Fitting a minibinder to a Paenibacillus phosphoesterase

A tryptophan sits in a loop of the Swiss Army Knife 2H phosphoesterase domain-containing protein from Paenibacillus, just past a short helix carrying an isoleucine and several charged side chains. That stretch is the target site for an 87-residue helical minibinder. All structures and outcomes here are computed, and none has been tested at the bench.

Target sequence: MTWFETKGTITYFETWAIAECPKDIMNYYGHWVYRTHHVKLNKPKFGSHISIIRGEDVDPERKIRFWGKYAHQPLTFAYSNEMGHNAEHYWLPVYSREMERLRTELGLPKDPPFGFHLTLGRIPH

Starting binder: MTLAELRQYAIDLAKRSKATSVGAVRAAGMSQSKVDLVLDAFNEIIDTAENPGSNRQQLKDAVQRTGNVVKAVKENIAKFRREKAAQ

Predicted complex (target, then binder):
Amino acid sequence: MTWFETKGTITYFETWAIAECPKDIMNYYGHWVYRTHHVKLNKPKFGSHISIIRGEDVDPERKIRFWGKYAHQPLTFAYSNEMGHNAEHYWLPVYSREMERLRTELGLPKDPPFGFHLTLGRIPH
Amino acid sequence: MTLAELRQYAIDLAKRSKATSVGAVRAAGMSQSKVDLVLDAFNEIIDTAENPGSNRQQLKDAVQRTGNVVKAVKENIAKFRREKAAQ
């Protein structure tokens, strides 16, 4: 298992927070899925991204202090080249202490419900 | 809108929102620590907007954060009122 470190850009919208990630990551591994698994993935709705907060309930006092505070700032994350998949999606595993901190500042568990991951795309149908 | 106009807009919006939100928190009967929380959040936004080094994106983010804080303050007041009514 090999891990690569890079940066994304923090974006907040509605009740969500994501890291916008370099398109090259999604494009490279999406092409790898096509060539090796013979699946042409549908692109994710938000492009190359990692979901940090997914519309989760957050105490309003935490939102007063922290929501939007880091908008458009860089955020460091690591991703693995060992792709995961199930019947619906392909993804890369992600680890980031900064993403964990963003969650715990809001009073959320450091791990999101499905772990941090960079979605490569949806399997058609 | 010029950078100077956006900066002034961001400052004015944050200052008005601060006054309104602090007033709402006080009117709801919330503690001084809750008032200070709101003051600190808006003062942070104002400091960013008043910083002459802030670029257009930072000023846009300040405007958006002002709206988010206003919304979160309303949520906190609603939560406080529900908790008080349950006593």

The binder lays its second and third helices against the target's helix, Pro60 to Arg65, and the loop holding Trp67, reaching as far as His72 on a strand. Each step makes one or more substitutions in the running best, which at first is the starting binder.

The first step is L37T, and in silico its affinity falls far below that of the running best. Leu37, on the binder's second helix, lies against the target's Glu61, Ile64 and Arg65. With threonine there, no reliable bound arrangement emerges. Threonine is shorter, more polar and less comfortable in a helix, so it probably cannot replace leucine's nonpolar cover.

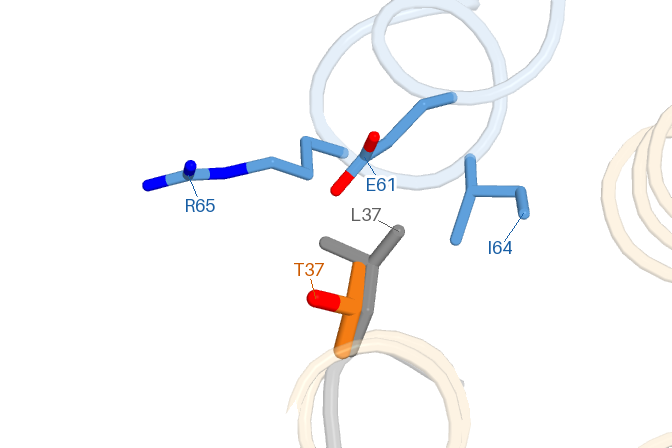
L37T near the target's Glu61, Ile64 and Arg65, with the old side chain gray, the new one orange and target residues blue. Here and below, any dashes link polar atoms that lie close in one sampled model; only those that persist from model to model count as bonds in the text.

Swapped into the running best, E44V/Q64M/R65Q is predicted to impair binding severely. The binder's Glu44 had a salt bridge to target Lys69, and its Gln64 grazed Tyr12. Its Arg65 rested on Lys69 and hydrogen bonded to the backbone of the target's own Arg65. The variant has no dependable pose, and with several polar groups changed at once, no single loss can be blamed.

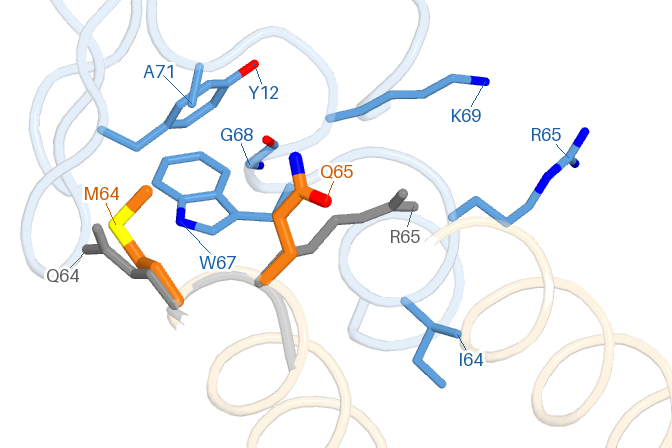
R65Q and Q64M laid onto the earlier pose, near target residues including Tyr12, Arg65 and Lys69.

K79F leaves the design a much weaker binder in the model. Lys79, on the binder's third helix, pairs with target Asp59 and leans on Pro60. Phenylalanine could in principle cover a proline, but it offers nothing to a carboxylate, which may be why the complex becomes uncertain.

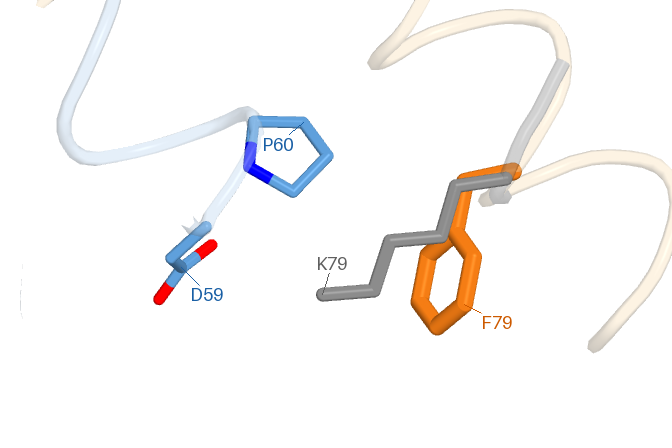
K79F beside the target's Asp59 and Pro60.

My guess from the prediction is that D61I/A72S/N76Q weakens binding greatly. All three lie on the third helix, where Asp61 touched target Ala71 and hydrogen bonded to His72, Ala72 sat against Lys63 and Ile64, and Asn76 met Pro60. Isoleucine cannot make that hydrogen bond, and serine brings a hydroxyl to a nonpolar contact. Either could hurt, but there is no trustworthy pose to inspect.

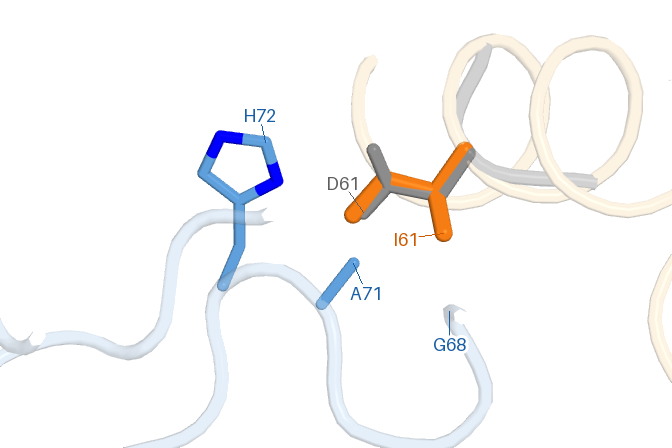
D61I laid onto the earlier pose, with the target's Gly68, Ala71 and His72.

With E44P, computed affinity declines steeply, and the binder finds no settled placement. Proline removes the salt bridge to target Lys69 and also tends to disrupt a helix, so the result cannot tell us how much the charge alone is worth.

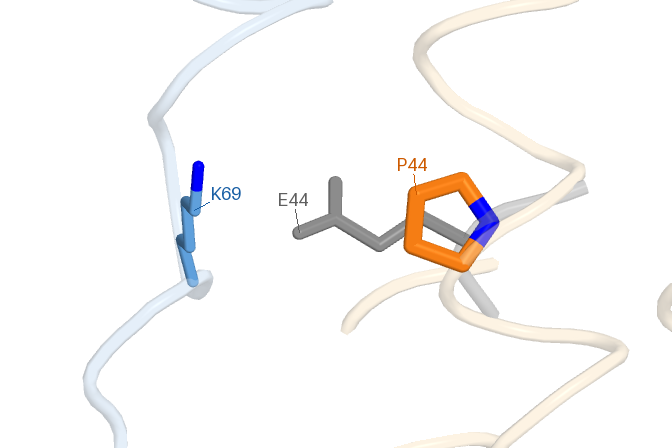
E44P laid onto the earlier pose, near the target's Lys69.

Introducing A24G/T48I/F80H boosts predicted binding. These binder positions, on the first, second and third helices respectively, make no steady contact with the target before or after, and Lys79 even slips off target Pro60. The contacts do not explain the gain. All three substitutions enter the running best.

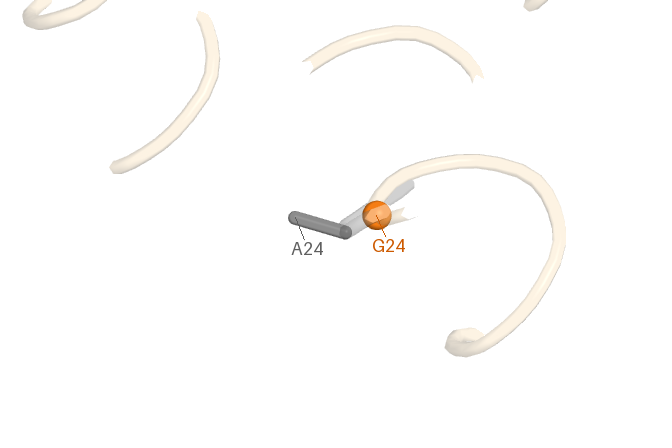
A24G, with no target residue close enough to be drawn.

E44R/Q57M/V73I makes for a far weaker modelled binder, with no convincing pose. Arginine puts a positive charge where Glu44 paired with target Lys69. Methionine gives up Gln57's hydrogen bond to target His72, and isoleucine adds bulk where Val73 meets target Ile64. Repulsion and crowding are both plausible, but are not tested separately.

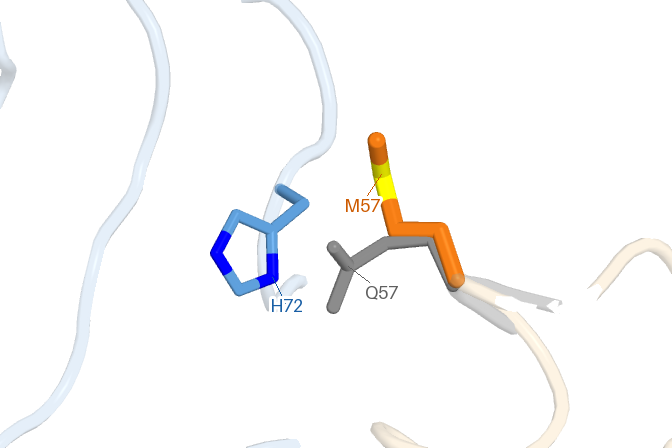
Q57M laid onto the earlier pose, beside the target's His72.

Going by the model, Q58R strengthens binding a great deal. Gln58, on the binder's third helix, had no steady partner, while the longer arginine just reaches target Gln73. Elsewhere, the binder's Lys79 returns to Pro60 and its Asn76 loses a contact with Ile64. These small shifts hardly account for so large a gain. Arg58 is carried forward.

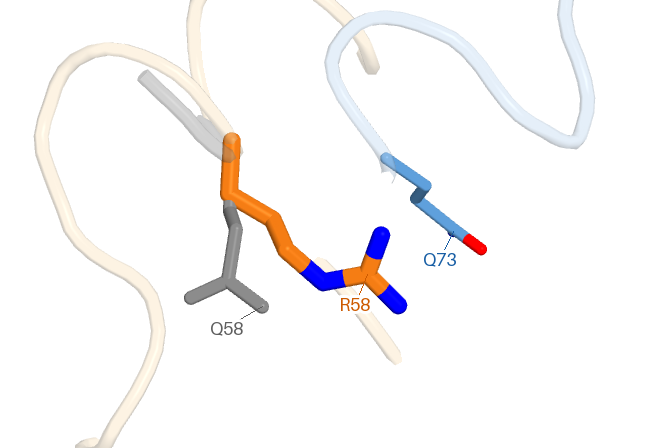
Q58R near the target's Gln73.

In silico, the Q57L/D61P/N76Q variant's affinity drops far below the running best. Leu57 only brushes target His72, and Pro61 still touches Ala71 and His72, but the hydrogen bonds from both positions to the histidine are gone. New bonds do form, from binder Gln76 to the backbone of target Glu61 and from binder Gln64 to that of Tyr12. They apparently cannot offset the looser hold on His72, a proline inside the third helix, or both.

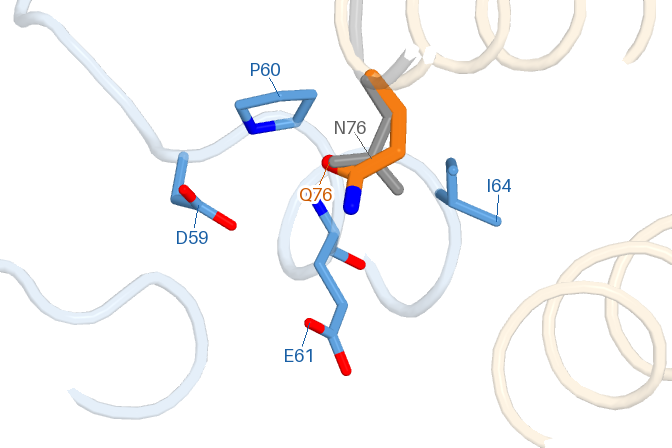
N76Q with the target's Asp59, Pro60, Glu61 and Ile64.

Swapped in together, N55D/N68F/N76L improves predicted binding. Where binder Asn68 touched only Trp67, phenylalanine spreads across the target's Tyr12, Trp67 and Gly68. Where binder Asn76 touched only Pro60, leucine covers Pro60, Glu61 and Ile64. Position 55, in a binder loop, stays clear of the target. The binder's Gln64 also bonds to Tyr12's backbone, its Arg65 reaches Gly68, and its Lys34 settles against Glu61. Replacing small amides with larger nonpolar groups seems to suit these surfaces, though the credit belongs to the set, which joins the running best.

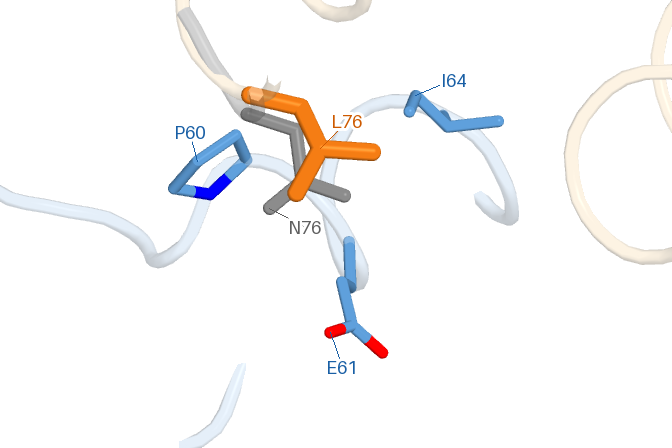
N76L with the target's Pro60, Glu61 and Ile64.

R65I/F68V/E75R leaves a much poorer binder by prediction. Binder Ile65 keeps only Gly68, losing Lys69 and the backbone hydrogen bond. Val68 touches Glu14, Lys63 and Trp67 but gives up Tyr12 and Gly68. Binder Glu75 had paired with target Lys63; arginine there finds Asp57 and the backbone of Val58 instead, yet sits close to that like-charged lysine. The hold on target His72 loosens too, suggesting that the damage spreads along the helix.

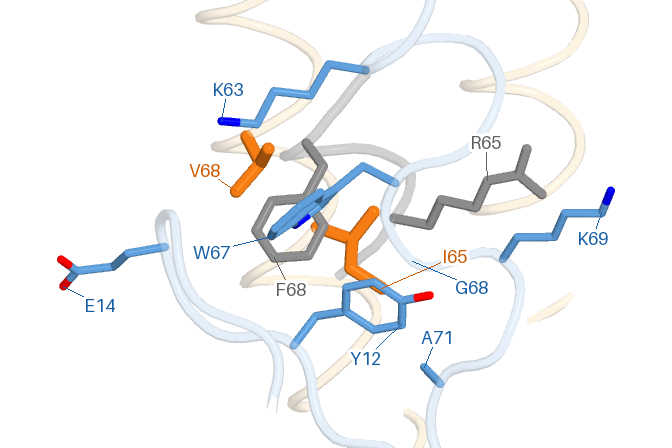
F68V and R65I near target residues including Tyr12, Trp67, Gly68 and Lys69.

I expect from the modelling that L37I/R65Q/L76P weakens binding sharply. Binder Ile37 keeps leucine's partners, but Gln65 loses Lys69 and the backbone hydrogen bond, and Pro76 retains only Pro60. The neighboring salt bridges, binder Glu75 to Lys63 and binder Lys79 to Asp59, both vanish. That would fit proline distorting this end of the third helix, although it is not tested alone.

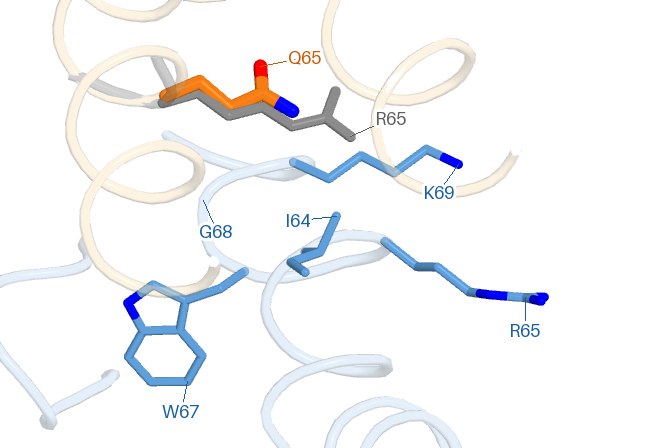
R65Q near the target's Ile64, Arg65, Trp67, Gly68 and Lys69.

For L37K/Q57K/Q64L, computed affinity declines relative to the running best. Binder Lys37 gains a salt bridge to Glu61 but lets go of the target's Ile64 and Arg65. Lys57 touches His72 without a hydrogen bond, and Leu64 loses the bond to Tyr12's backbone. The new charge pair seems insufficient to repay these losses.

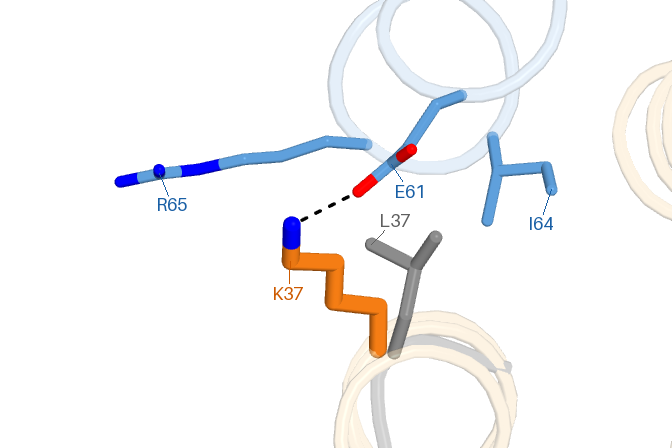
L37K with the target's Glu61, Ile64 and Arg65.

Placed in the running best, R58M does not appreciably alter predicted binding, and it is not adopted. Methionine loses the faint touch on target Gln73. So neither that contact nor the positive charge appears necessary here, and the earlier gain at binder position 58 remains unexplained.

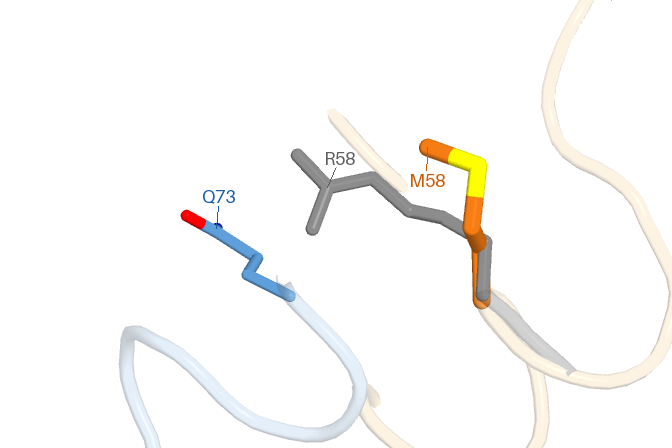
R58M near the target's Gln73.

F68Y leaves the design about as good a binder in the model. The ring still covers the target's Tyr12, Trp67 and Gly68, and the added hydroxyl allows a hydrogen bond to the backbone of Glu14. That bond may only replace one to water, with the ring doing the useful work. Phe68 stays.

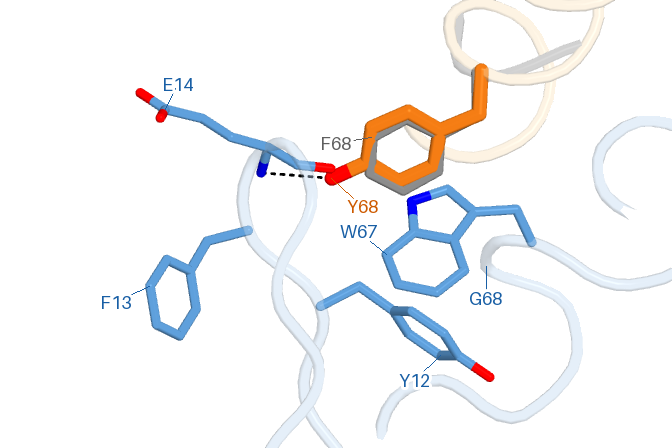
F68Y near target residues including Tyr12, Glu14, Trp67 and Gly68.

My reading of the prediction is that Q57R leaves binding essentially unchanged. Arginine rests against target His72 without glutamine's hydrogen bond. That bond therefore looks dispensable, at least while binder Asp61 keeps its own, and its loss is a poor explanation for the earlier declines involving this position. Gln57 is retained.

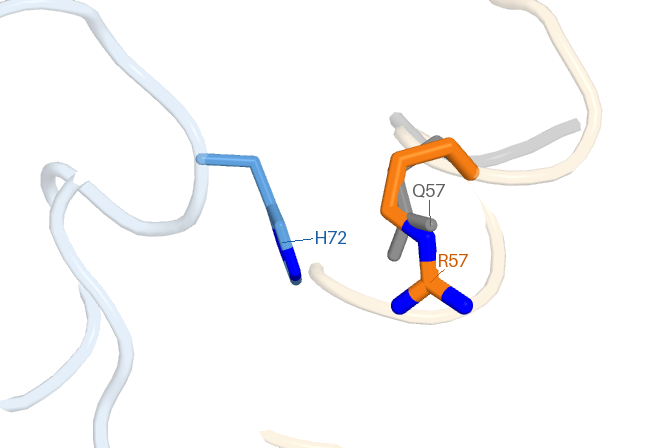
Q57R beside the target's His72.

In silico, Q57W/R65Y/V73L lowers affinity relative to the running best. Binder Trp57 lies on His72 with no hydrogen bond, and Leu73 still meets Ile64. Tyr65 keeps arginine's contacts and adds Trp67, while binder Glu44 comes to rest on Lys69. The contacts give no clear reason for the decline, though the bulkier side chains may fit less comfortably.

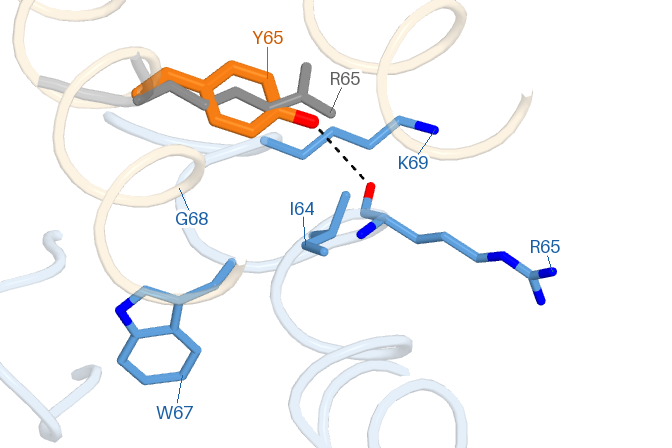
R65Y near the target's Ile64, Arg65, Trp67, Gly68 and Lys69.

Swapped into the running best, A41D/A72K/E75D is predicted to impair binding heavily, leaving no credible pose. The binder's Ala41 and Ala72 both sat against target Ile64, so the substitutions bring larger, charged groups to a close nonpolar contact. Lys72 would also neighbor target Lys63, which the shorter Asp75 may struggle to reach. Any of these could contribute.

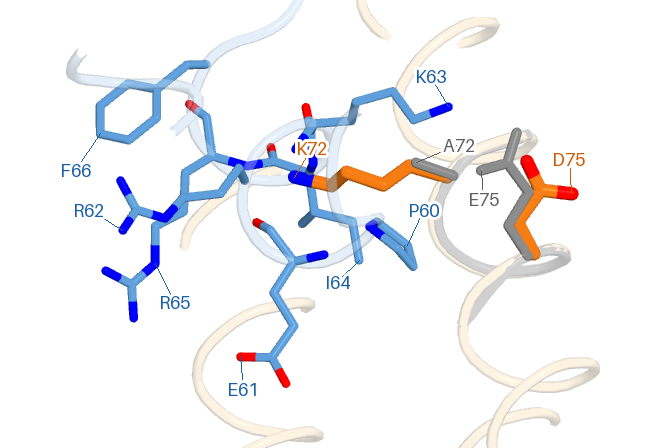
A72K and E75D laid onto the earlier pose, along the target's Pro60 to Phe66, including Lys63 and Ile64.

The best design overall carries A24G/T48I/N55D/Q58R/N68F/N76L/F80H. It is predicted to bind far better than the start, and its interface is modelled with confidence.

Final binder: MTLAELRQYAIDLAKRSKATSVGGVRAAGMSQSKVDLVLDAFNEIIDIAENPGSDRQRLKDAVQRTGFVVKAVKELIAKHRREKAAQ

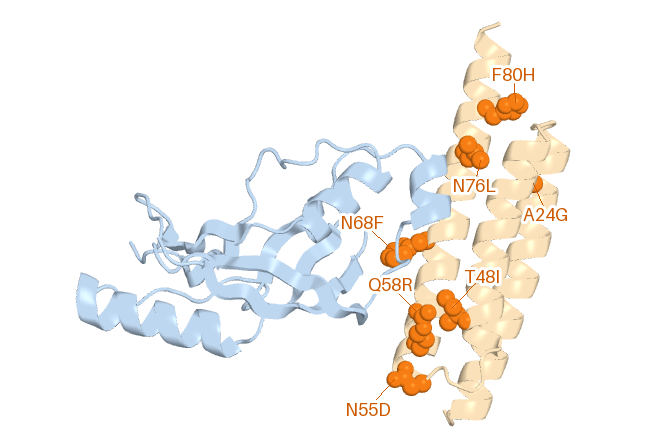
The final complex, with the target pale blue, the binder pale orange and side chains that differ from the start as orange spheres.

The predictions favor a nonpolar cradle for the target's Ile64, formed by the binder's Leu37, Ala41, Ala72, Val73 and Leu76, with the alanines kept small. They favor an aromatic ring at binder position 68, phenylalanine or tyrosine, across target Tyr12 and Trp67. Around this center, the best design matches charges: binder Lys34 to Glu61, Glu75 to Lys63 and Lys79 to Asp59. Binder Asp61 holds His72, while Gln64 and Arg65 bond to the target's backbone. Position 57 accepts glutamine or arginine, and position 58 does well with arginine or methionine for reasons the contacts do not reveal.

The predictions disfavor threonine at binder position 37, phenylalanine at 79, and every variant with a new proline in an interface helix. Charges beside target Ile64 and like charges facing Lys63 or Lys69 also look best avoided, though that evidence comes only from combined substitutions.